User: The target is a YciI family protein from Telluribacter, possibly just one domain of it.

Target sequence: MLYVIHAYDYTDEQALQRRLEVRPQHLETVRQLKADGHFVIGGALLSPDDQMIGSMMVVDFADETSLRQWLDHDPYVQGRVWEKIDVKPFREAKV

Starting nanobody, numbered sequentially along the chain: DVQLQASGGGSVQAGGSLRLSCVASQNILDRYVMGWYRQVPGSQRERVALIFKGSSDYAGSVEGRFTISRDNAKNSIYLQMNNLKPEDSAVYYCRARYKDSYWGQGTQVTVSS

A model of the two together, with the target as the first chain:
């Protein structure tokens, strides 16, 4: 099952520092997700002035429970980078 | 107020290298996200690279060719630019970001075919 994830960062004065500090660990978990065949596409959401303000990912998991369990261990969750995480089932349009 | 002094621009042939430097007037590297941006006439400034402590981030167009680094003792950041292409030609700016944002004056990089 595909899921689309929209994650939005905290907006406090140190939010960007926290994202940058834990980003290597986050990217490693995403690389492992890709190697296991669970990652379709993802990256940083940007403000109009090119500041990182969140993340988007499309991932393949058996169900939302297994996805939520994986997310709980993401360095951006544990490191207080992501404040809000929205998860929706997703179907790719065939074009 | 923080002042940033960028230097190291110049002209090189495609495939060449340059190293940019940015010196901060105060000891800010452990508090501010430091970075390099570039601008061609008629365009907005685009992010090239960011550094905070031991973590770096790069625009996709420069990843693998450019390296950002810092020397906290000298209040400085650097941009090593290798395998330069004509499309890397721009004015390069350093920036310090926290609650506020400080910009250095630009340094011109020109890459000829």
């Amino acid at each position: 099952m595909l899921y689309v994830i929209h994650a939005y960062d905290y907006t406090d004065e140190q939010a960007l520092q926290r994202r940058l500090e834990v980003r290597p660990q986050h990217l490693e978990t995403v690389r492992q997700l890709k190697a296991d065949g669970h990652f379709v596409i993802g990256g940083a959401l940007l403000s109009p002035d090119d500041q990182m303000i969140g993340s988007m990912m499309v991932v393949d998991f058996a169900d939302e429970t297994s996805l939520r369990q994986w997310l709980d261990h993401d360095p951006y969750v544990q490191g207080r980078v992501w404040e809000k995480i929205d998860v929706k089932p997703f179907r790719e349009a065939k074009v | 107020d923080v002042q940033l002094q960028a230097s190291g621009g110049g002209s090189v042939q495609a495939g060449g290298s340059l190293r940019l430097s940015c010196v901060a007037s105060q000891n800010i590297l452990d508090r501010y996200v430091m970075g390099w941006y570039r601008q061609v006439p008629g365009s907005q400034r685009e992010r090239v690279a960011l550094i905070f402590k031991g973590s770096s981030d790069y625009a996709g167009s420069v990843e693998g060719r450019f390296t950002i680094s810092r020397d906290n003792a000298k209040n400085s950041i650097y941009l090593q630019m290798n395998n330069l292409k004509p499309e890397d030609s721009a004015v390069y700016y350093c920036r310090a970001r926290y609650k506020d944002s400080y910009w250095g004056q630009g340094t011109q990089v020109t890459v000829s075919s």

Expert: All structures and binding changes here are computed predictions, not measurements.

User: Real talk, is the nanobody swap Phe52Tyr/Tyr98Thr bad news for predicted binding? These CDR2 and CDR3 residues have no reliable contacts, since the starting design isn't confidently docked.

Expert: No, it's neutral news. Adding a hydroxyl to one ring and trading the other for a small polar group leaves the placement uncertain. The starting design remains the parent.

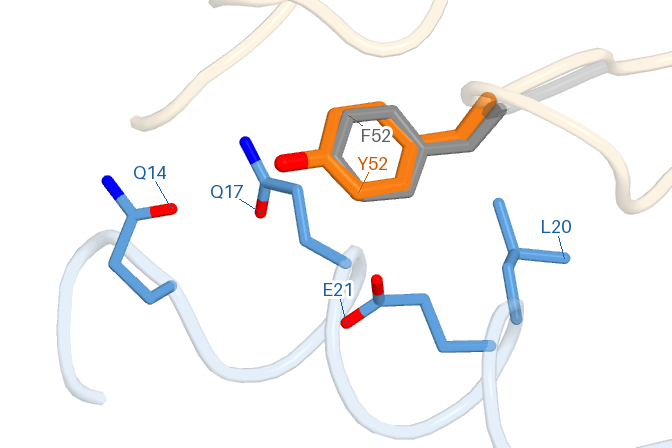
Phe52Tyr near target Gln14, Gln17, Leu20 and Glu21, with the old side chain gray, the new one orange and target residues blue. Dashes in these pictures mark polar contacts in a single prediction; some don't hold up in repeat predictions, and the text doesn't count them.

User: True or false: Asp57Gln/Lys99Leu, removing charges with no established partners from CDR2 and CDR3, would favor binding.

Expert: False; it is predicted to disfavor binding. Neither version docks convincingly, so contacts can't explain why.

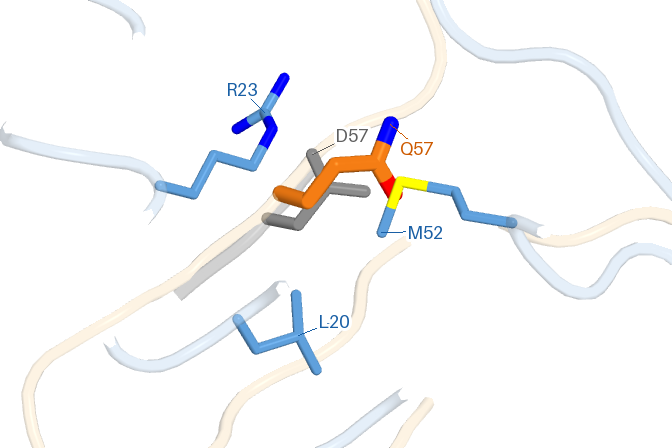
Asp57Gln near target Leu20, Arg23 and Met52.

User: Does Val33Ala/Ser55Leu, at unplaced CDR1 and CDR2 positions, improve binding, or is it a liability?

Expert: It's a predicted liability. One side chain shrinks and the other becomes larger and greasier, but without a trustworthy complex neither can be blamed.

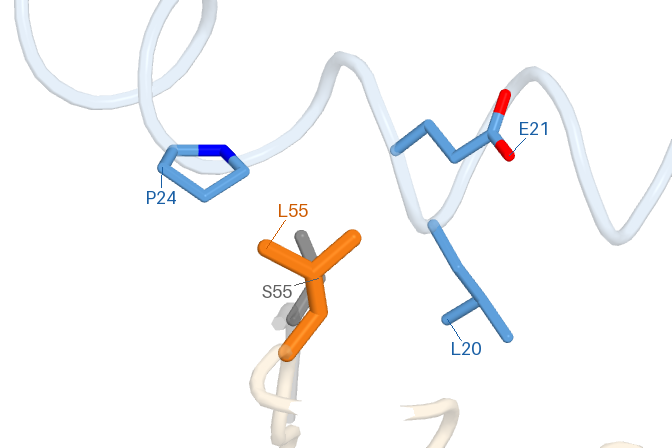
Ser55Leu near target Leu20, Glu21 and Pro24.

User: Where does Phe52Asn alone land relative to the parent, whose ring has no settled partner?

Expert: Below it in predicted binding. The placement stays uncertain, but this single swap suggests a small amide is a poor substitute for the hydrophobic ring.

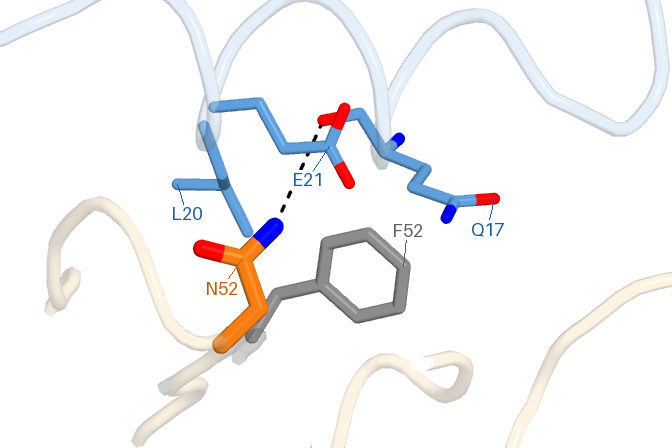
Phe52Asn near target Gln17, Leu20 and Glu21.

User: Does Phe52Ser/Arg97Pro hurt binding? CDR3's Arg97 also lacks dependable contacts.

Expert: Yes, it hurts in the prediction, and docking remains unresolved. Losing the ring may matter again, though proline could also constrain CDR3 unhelpfully.

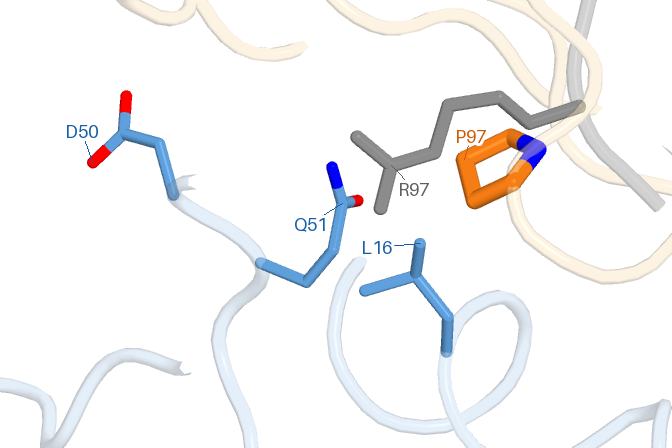
Arg97Pro near target Leu16, Asp50 and Gln51.

User: Real talk, is Lys99Arg/Ser101Asp, at two CDR3 positions without known partners, bad news?

Expert: No, predicted binding is about the same. Keeping one positive charge and adding a negative one nearby yields no clear docking, and the parent stays.

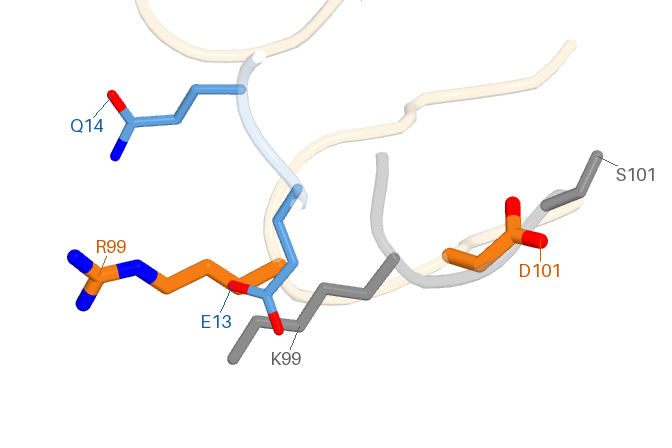
Lys99Arg/Ser101Asp near target Glu13 and Gln14.

User: True or false: Val33Tyr/Phe52Tyr, replacing two hydrophobic residues whose contacts are unresolved, would favor binding.

Expert: False; the prediction disfavors it. Phe52Tyr was tolerated alongside Tyr98Thr, so the bulk at 33 is a suspect, but there is no reliable geometry to confirm that.

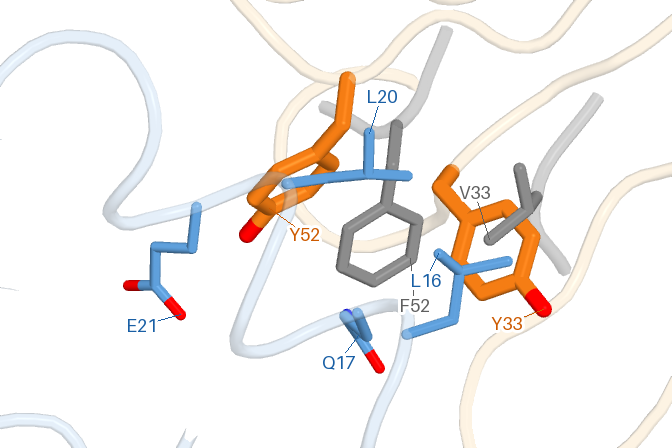
Val33Tyr/Phe52Tyr near target Leu16, Gln17, Leu20 and Glu21.

User: Does Asp57Phe improve binding, or is it a liability? The CDR2 aspartate has no defined contact.

Expert: It improves predicted binding, and this design becomes the parent. The complex now settles, with Phe57 resting against target Leu46, on a strand, and Met52, in a loop. An aromatic ring probably suits that hydrophobic pair better than a carboxylate, which is costly to bury.

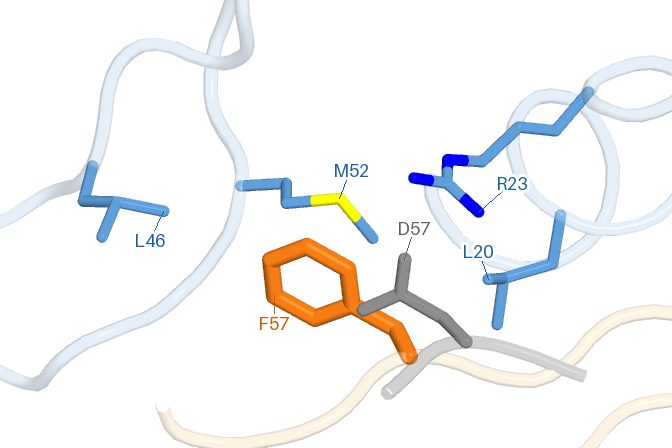
Asp57Phe near target Leu20, Arg23, Leu46 and Met52.

User: Where does Leu50Ile/Ala59Arg land? In CDR2, Leu50 leans on the target's helical Leu16, while Ala59 has no consistent partner.

Expert: Above the parent in the prediction, so both swaps carry forward. Ile50 keeps the Leu16 contact and Arg59 forms a salt bridge with target Asp50, although binder Arg97 loses its hydrogen bond to target Gln51. The new charge pair is a plausible reason, but the swaps aren't separated.

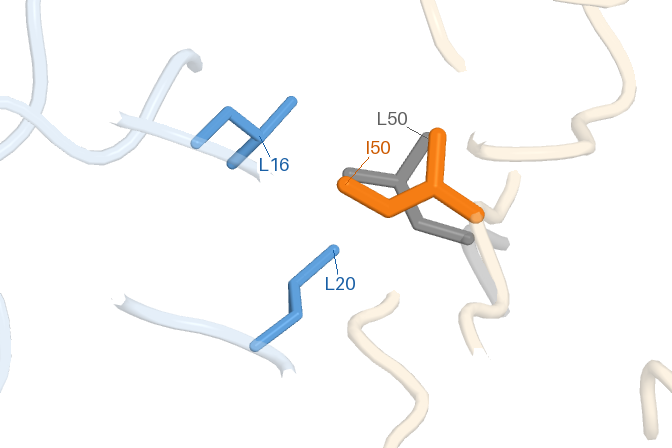
Leu50Ile near target Leu16 and Leu20.

User: Does Arg31Tyr/Val33Met in CDR1 hurt binding? Arg31's backbone hydrogen-bonds to target Gln17, and Val33 sits against target Gln17 and Leu20.

Expert: No, it is predicted to help, giving a new parent. Tyr31 keeps the backbone bond, while Met33 also reaches Leu16, perhaps because a longer, flexible chain fits the helix face better.

The framework contacts shift too. Binder Arg47 gives up its salt bridge with target Asp50 to lie against Gln51, and binder Gly60's backbone bonds to that aspartate. Binder Ser56 loses its backbone bond to target Arg23.

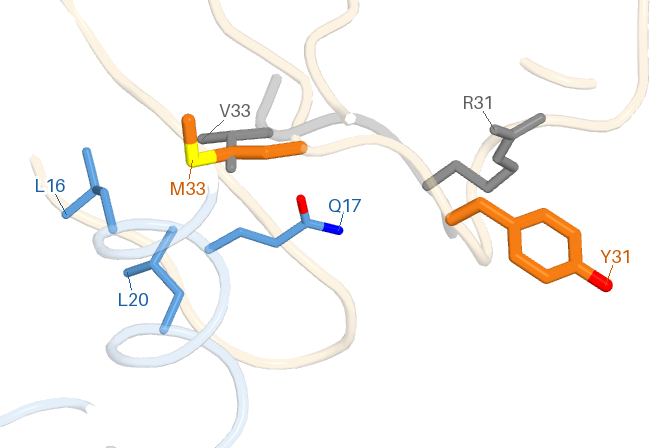
Arg31Tyr/Val33Met near target Leu16, Gln17 and Leu20.

User: Real talk, is Met33Val/Phe52Tyr bad news? Met33 covers target Leu16, Gln17 and Leu20, and Phe52 lies along target Gln17, Leu20 and Glu21.

Expert: Yes, predicted binding suffers badly. Both replacements keep those neighbors, but the Arg47, Gly60 and Ser56 changes reverse, and Tyr31 loses its bond to target Gln17. The shorter valine or the added hydroxyl may shift how the whole nanobody sits.

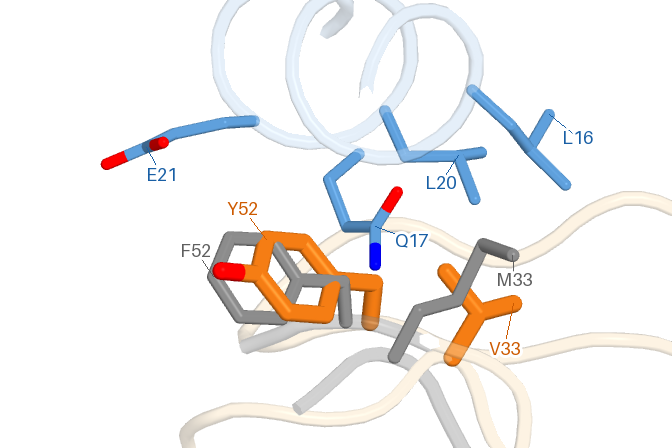
Met33Val/Phe52Tyr near target Leu16, Gln17, Leu20 and Glu21.

User: True or false: Tyr32His/Phe57Asp/Tyr58Thr would favor binding. Tyr32 grazes target Gln17, Phe57 meets target Leu46 and Met52, and Tyr58 has no lasting contact.

Expert: False; predicted binding is essentially unaffected, and the parent stays. His32 still grazes Gln17, Asp57 keeps only Met52, and Thr58 brushes target Asp50. Binder Tyr98 leaves target Gln14, but new hydrogen bonds link binder Arg47 to target Asp49's backbone and binder Ser56's backbone to target Arg23. These may compensate, so the ring at 57 isn't indispensable in every setting.

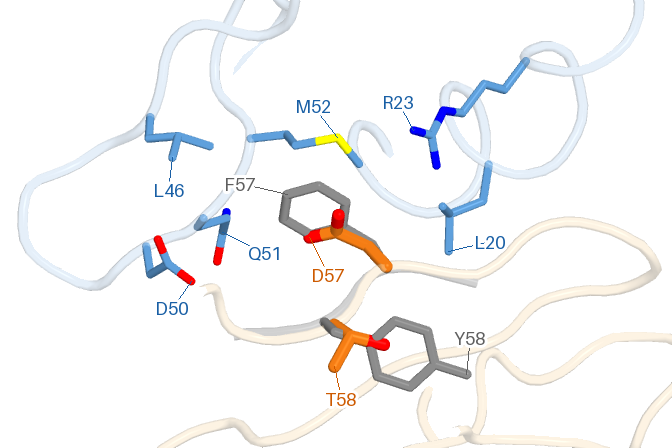
Phe57Asp/Tyr58Thr near target Leu20, Arg23, Leu46, Asp50, Gln51 and Met52.

User: Does Phe52Ser/Tyr98Val improve binding, or is it a liability? Phe52 spans target Gln17, Leu20 and Glu21, and Tyr98 rests on target Gln14.

Expert: It's a large predicted liability. Val98 retains Gln14, and Ser52 hydrogen-bonds to Gln17 and Glu21 but no longer covers Leu20. Binder Lys53 still touches Glu21 but loses their salt bridge, and Phe57 moves from target Leu46 to Arg23. Polar bonds probably can't replace the ring's broad nonpolar contact, consistent with Phe52Asn.

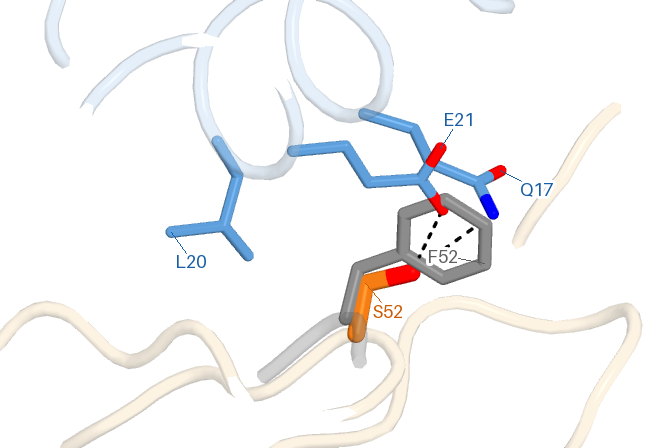
Phe52Ser near target Gln17, Leu20 and Glu21.

User: Where does Ser56Glu/Arg97Gln/Tyr98Thr land? Ser56 only skims target Leu20 and Arg23, Arg97 skims target Glu13 and Gln17, and Tyr98 leans on target Gln14.

Expert: Above the parent in predicted binding, and it takes over. Glu56 bonds to Arg23 through its backbone, Gln97 stays peripheral, and Thr98 hydrogen-bonds to both Gln14 and Gln17. Binder Lys53 also settles against target Glu21. A short hydroxyl side chain plausibly suits the two glutamines, though Thr98 brought no gain alongside Phe52Tyr in the undocked start and can't take sole credit.

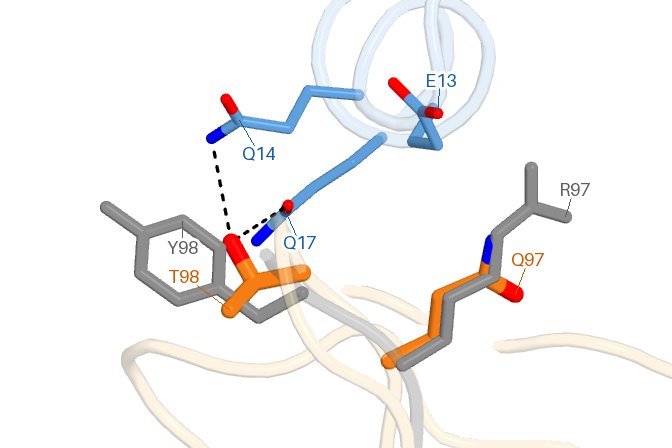
Arg97Gln/Tyr98Thr near target Glu13, Gln14 and Gln17.

User: Does Tyr32His/Phe52Tyr hurt binding? Tyr32 is just in reach of target Gln17, and Phe52 still lies across target Gln17, Leu20 and Glu21.

Expert: Yes, it hurts predicted binding severely. His32 remains marginal, while Tyr52 keeps the ring's neighbors and adds a hydrogen bond to Gln17, so contacts don't explain the drop. His32 appeared in a neutral design, whereas both docked designs with Tyr52 fare poorly, which points tentatively to the hydroxyl.

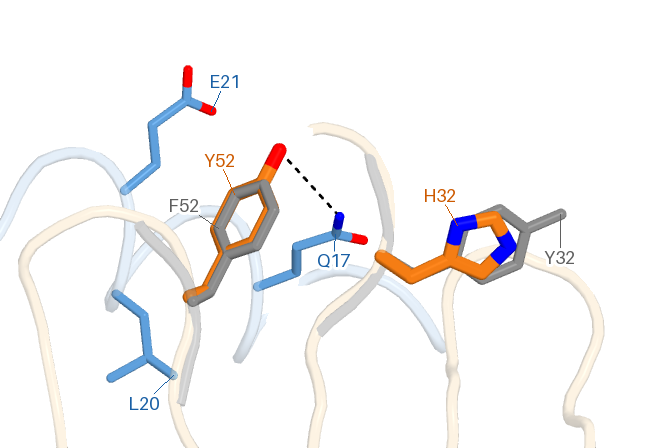
Tyr32His/Phe52Tyr near target Gln17, Leu20 and Glu21.

User: Real talk, is Ile50Trp bad news? Ile50 now nestles against target Leu16 and Leu20.

Expert: Yes, predicted binding falls sharply. Trp50 keeps Leu16 but exchanges Leu20 for target Gln51, and binder Arg47 stops resting against that glutamine. The indole is probably too large for a spot that accommodates leucine or isoleucine.

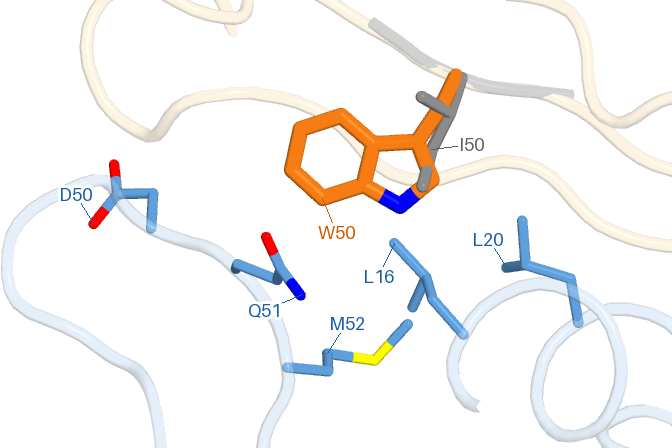
Ile50Trp near target Leu16, Leu20, Asp50, Gln51 and Met52.

User: True or false: Ile51Asn/Lys53Thr/Ser55Glu in CDR2 would favor binding. Ile51 hardly reaches target Leu20, Lys53 forms a salt bridge with target Glu21, and Ser55 touches Leu20 and hydrogen-bonds to its backbone.

Expert: False; it is predicted to disfavor binding strongly, and the complex can no longer be placed reliably. Removing a positive charge and adding a negative one near Glu21 could be responsible, or losing Ile51 could destabilize the loop. The individual effects are unknown.

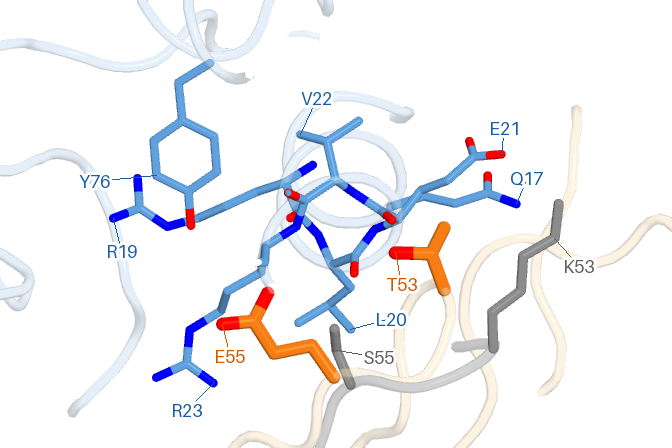
Lys53Thr/Ser55Glu laid onto the parent's pose, near target Gln17, Arg19, Leu20, Glu21, Val22, Arg23 and Tyr76.

User: Does Phe57Met/Thr98Asn improve binding, or is it a liability? Phe57 sits on target Leu46 and Met52, and Thr98 bonds to target Gln14 and Gln17.

Expert: It's a major liability in the prediction. Met57 keeps Met52 but trades Leu46 for target Arg19 and Leu20. Asn98 merely brushes target Glu13, Gln14 and Gln17, without either hydrogen bond, and binder Lys53 lies less snugly against target Glu21. Disturbing two separate patches together may explain the size of the loss.

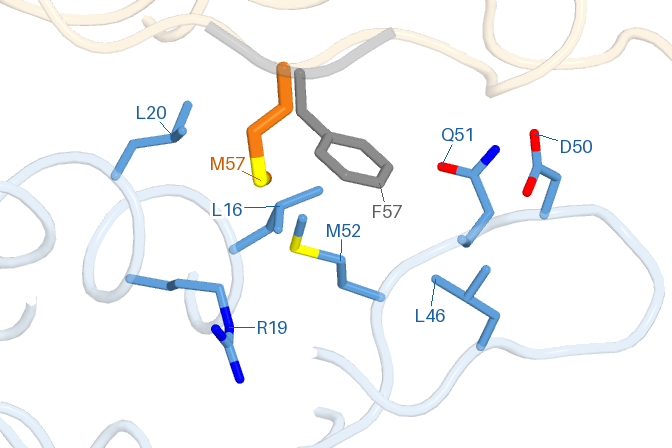
Phe57Met near target Leu16, Arg19, Leu20, Leu46, Asp50, Gln51 and Met52.

User: Which design is best overall?

Expert: The one carrying Arg31Tyr/Val33Met/Leu50Ile/Ser56Glu/Asp57Phe/Ala59Arg/Arg97Gln/Tyr98Thr. It docks confidently and is predicted to bind far better than the start.

Its sequence: DVQLQASGGGSVQAGGSLRLSCVASQNILDYYMMGWYRQVPGSQRERVAIIFKGSEFYRGSVEGRFTISRDNAKNSIYLQMNNLKPEDSAVYYCRAQTKDSYWGQGTQVTVSS

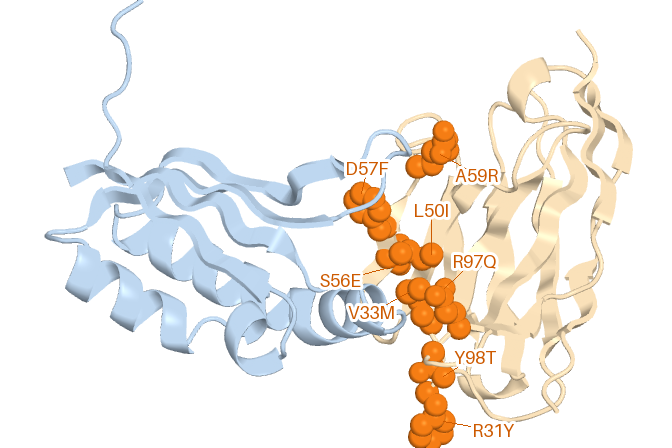
The whole final complex, with the target pale blue, the binder pale orange and side chains that differ from the start as orange spheres.

User: What does this target want from a binder?

Expert: The predictions favor hydrophobic cover over the target helix at Leu16, Gln17 and Leu20, supplied by binder Met33, a medium aliphatic residue such as Ile50, and Phe52. Binder Phe57 extends that cover to target Leu46 and Met52. It is the only swap shown to help by itself, though one later combination manages without it.

Around this core, they favor polar partners. Binder Lys53 pairs with target Glu21, Thr98 bonds to target Gln14 and Gln17, and Ser55 bonds to target Leu20's backbone. Binder Arg47 and Arg59 engage the target's Asp49 to Gln51 loop, with Arg59 ending up bonded to Asp49's backbone and resting on Asp50. The bonds from binder positions 31, 56 and 60 use the backbone, so they say little about side chain preference.

The predictions argue against tryptophan at 50 and small polar residues at 52. On evidence from combined swaps only, they also discourage tyrosine at 52 in the docked designs, shortening Met33, and disrupting Lys53, Ser55 or Thr98.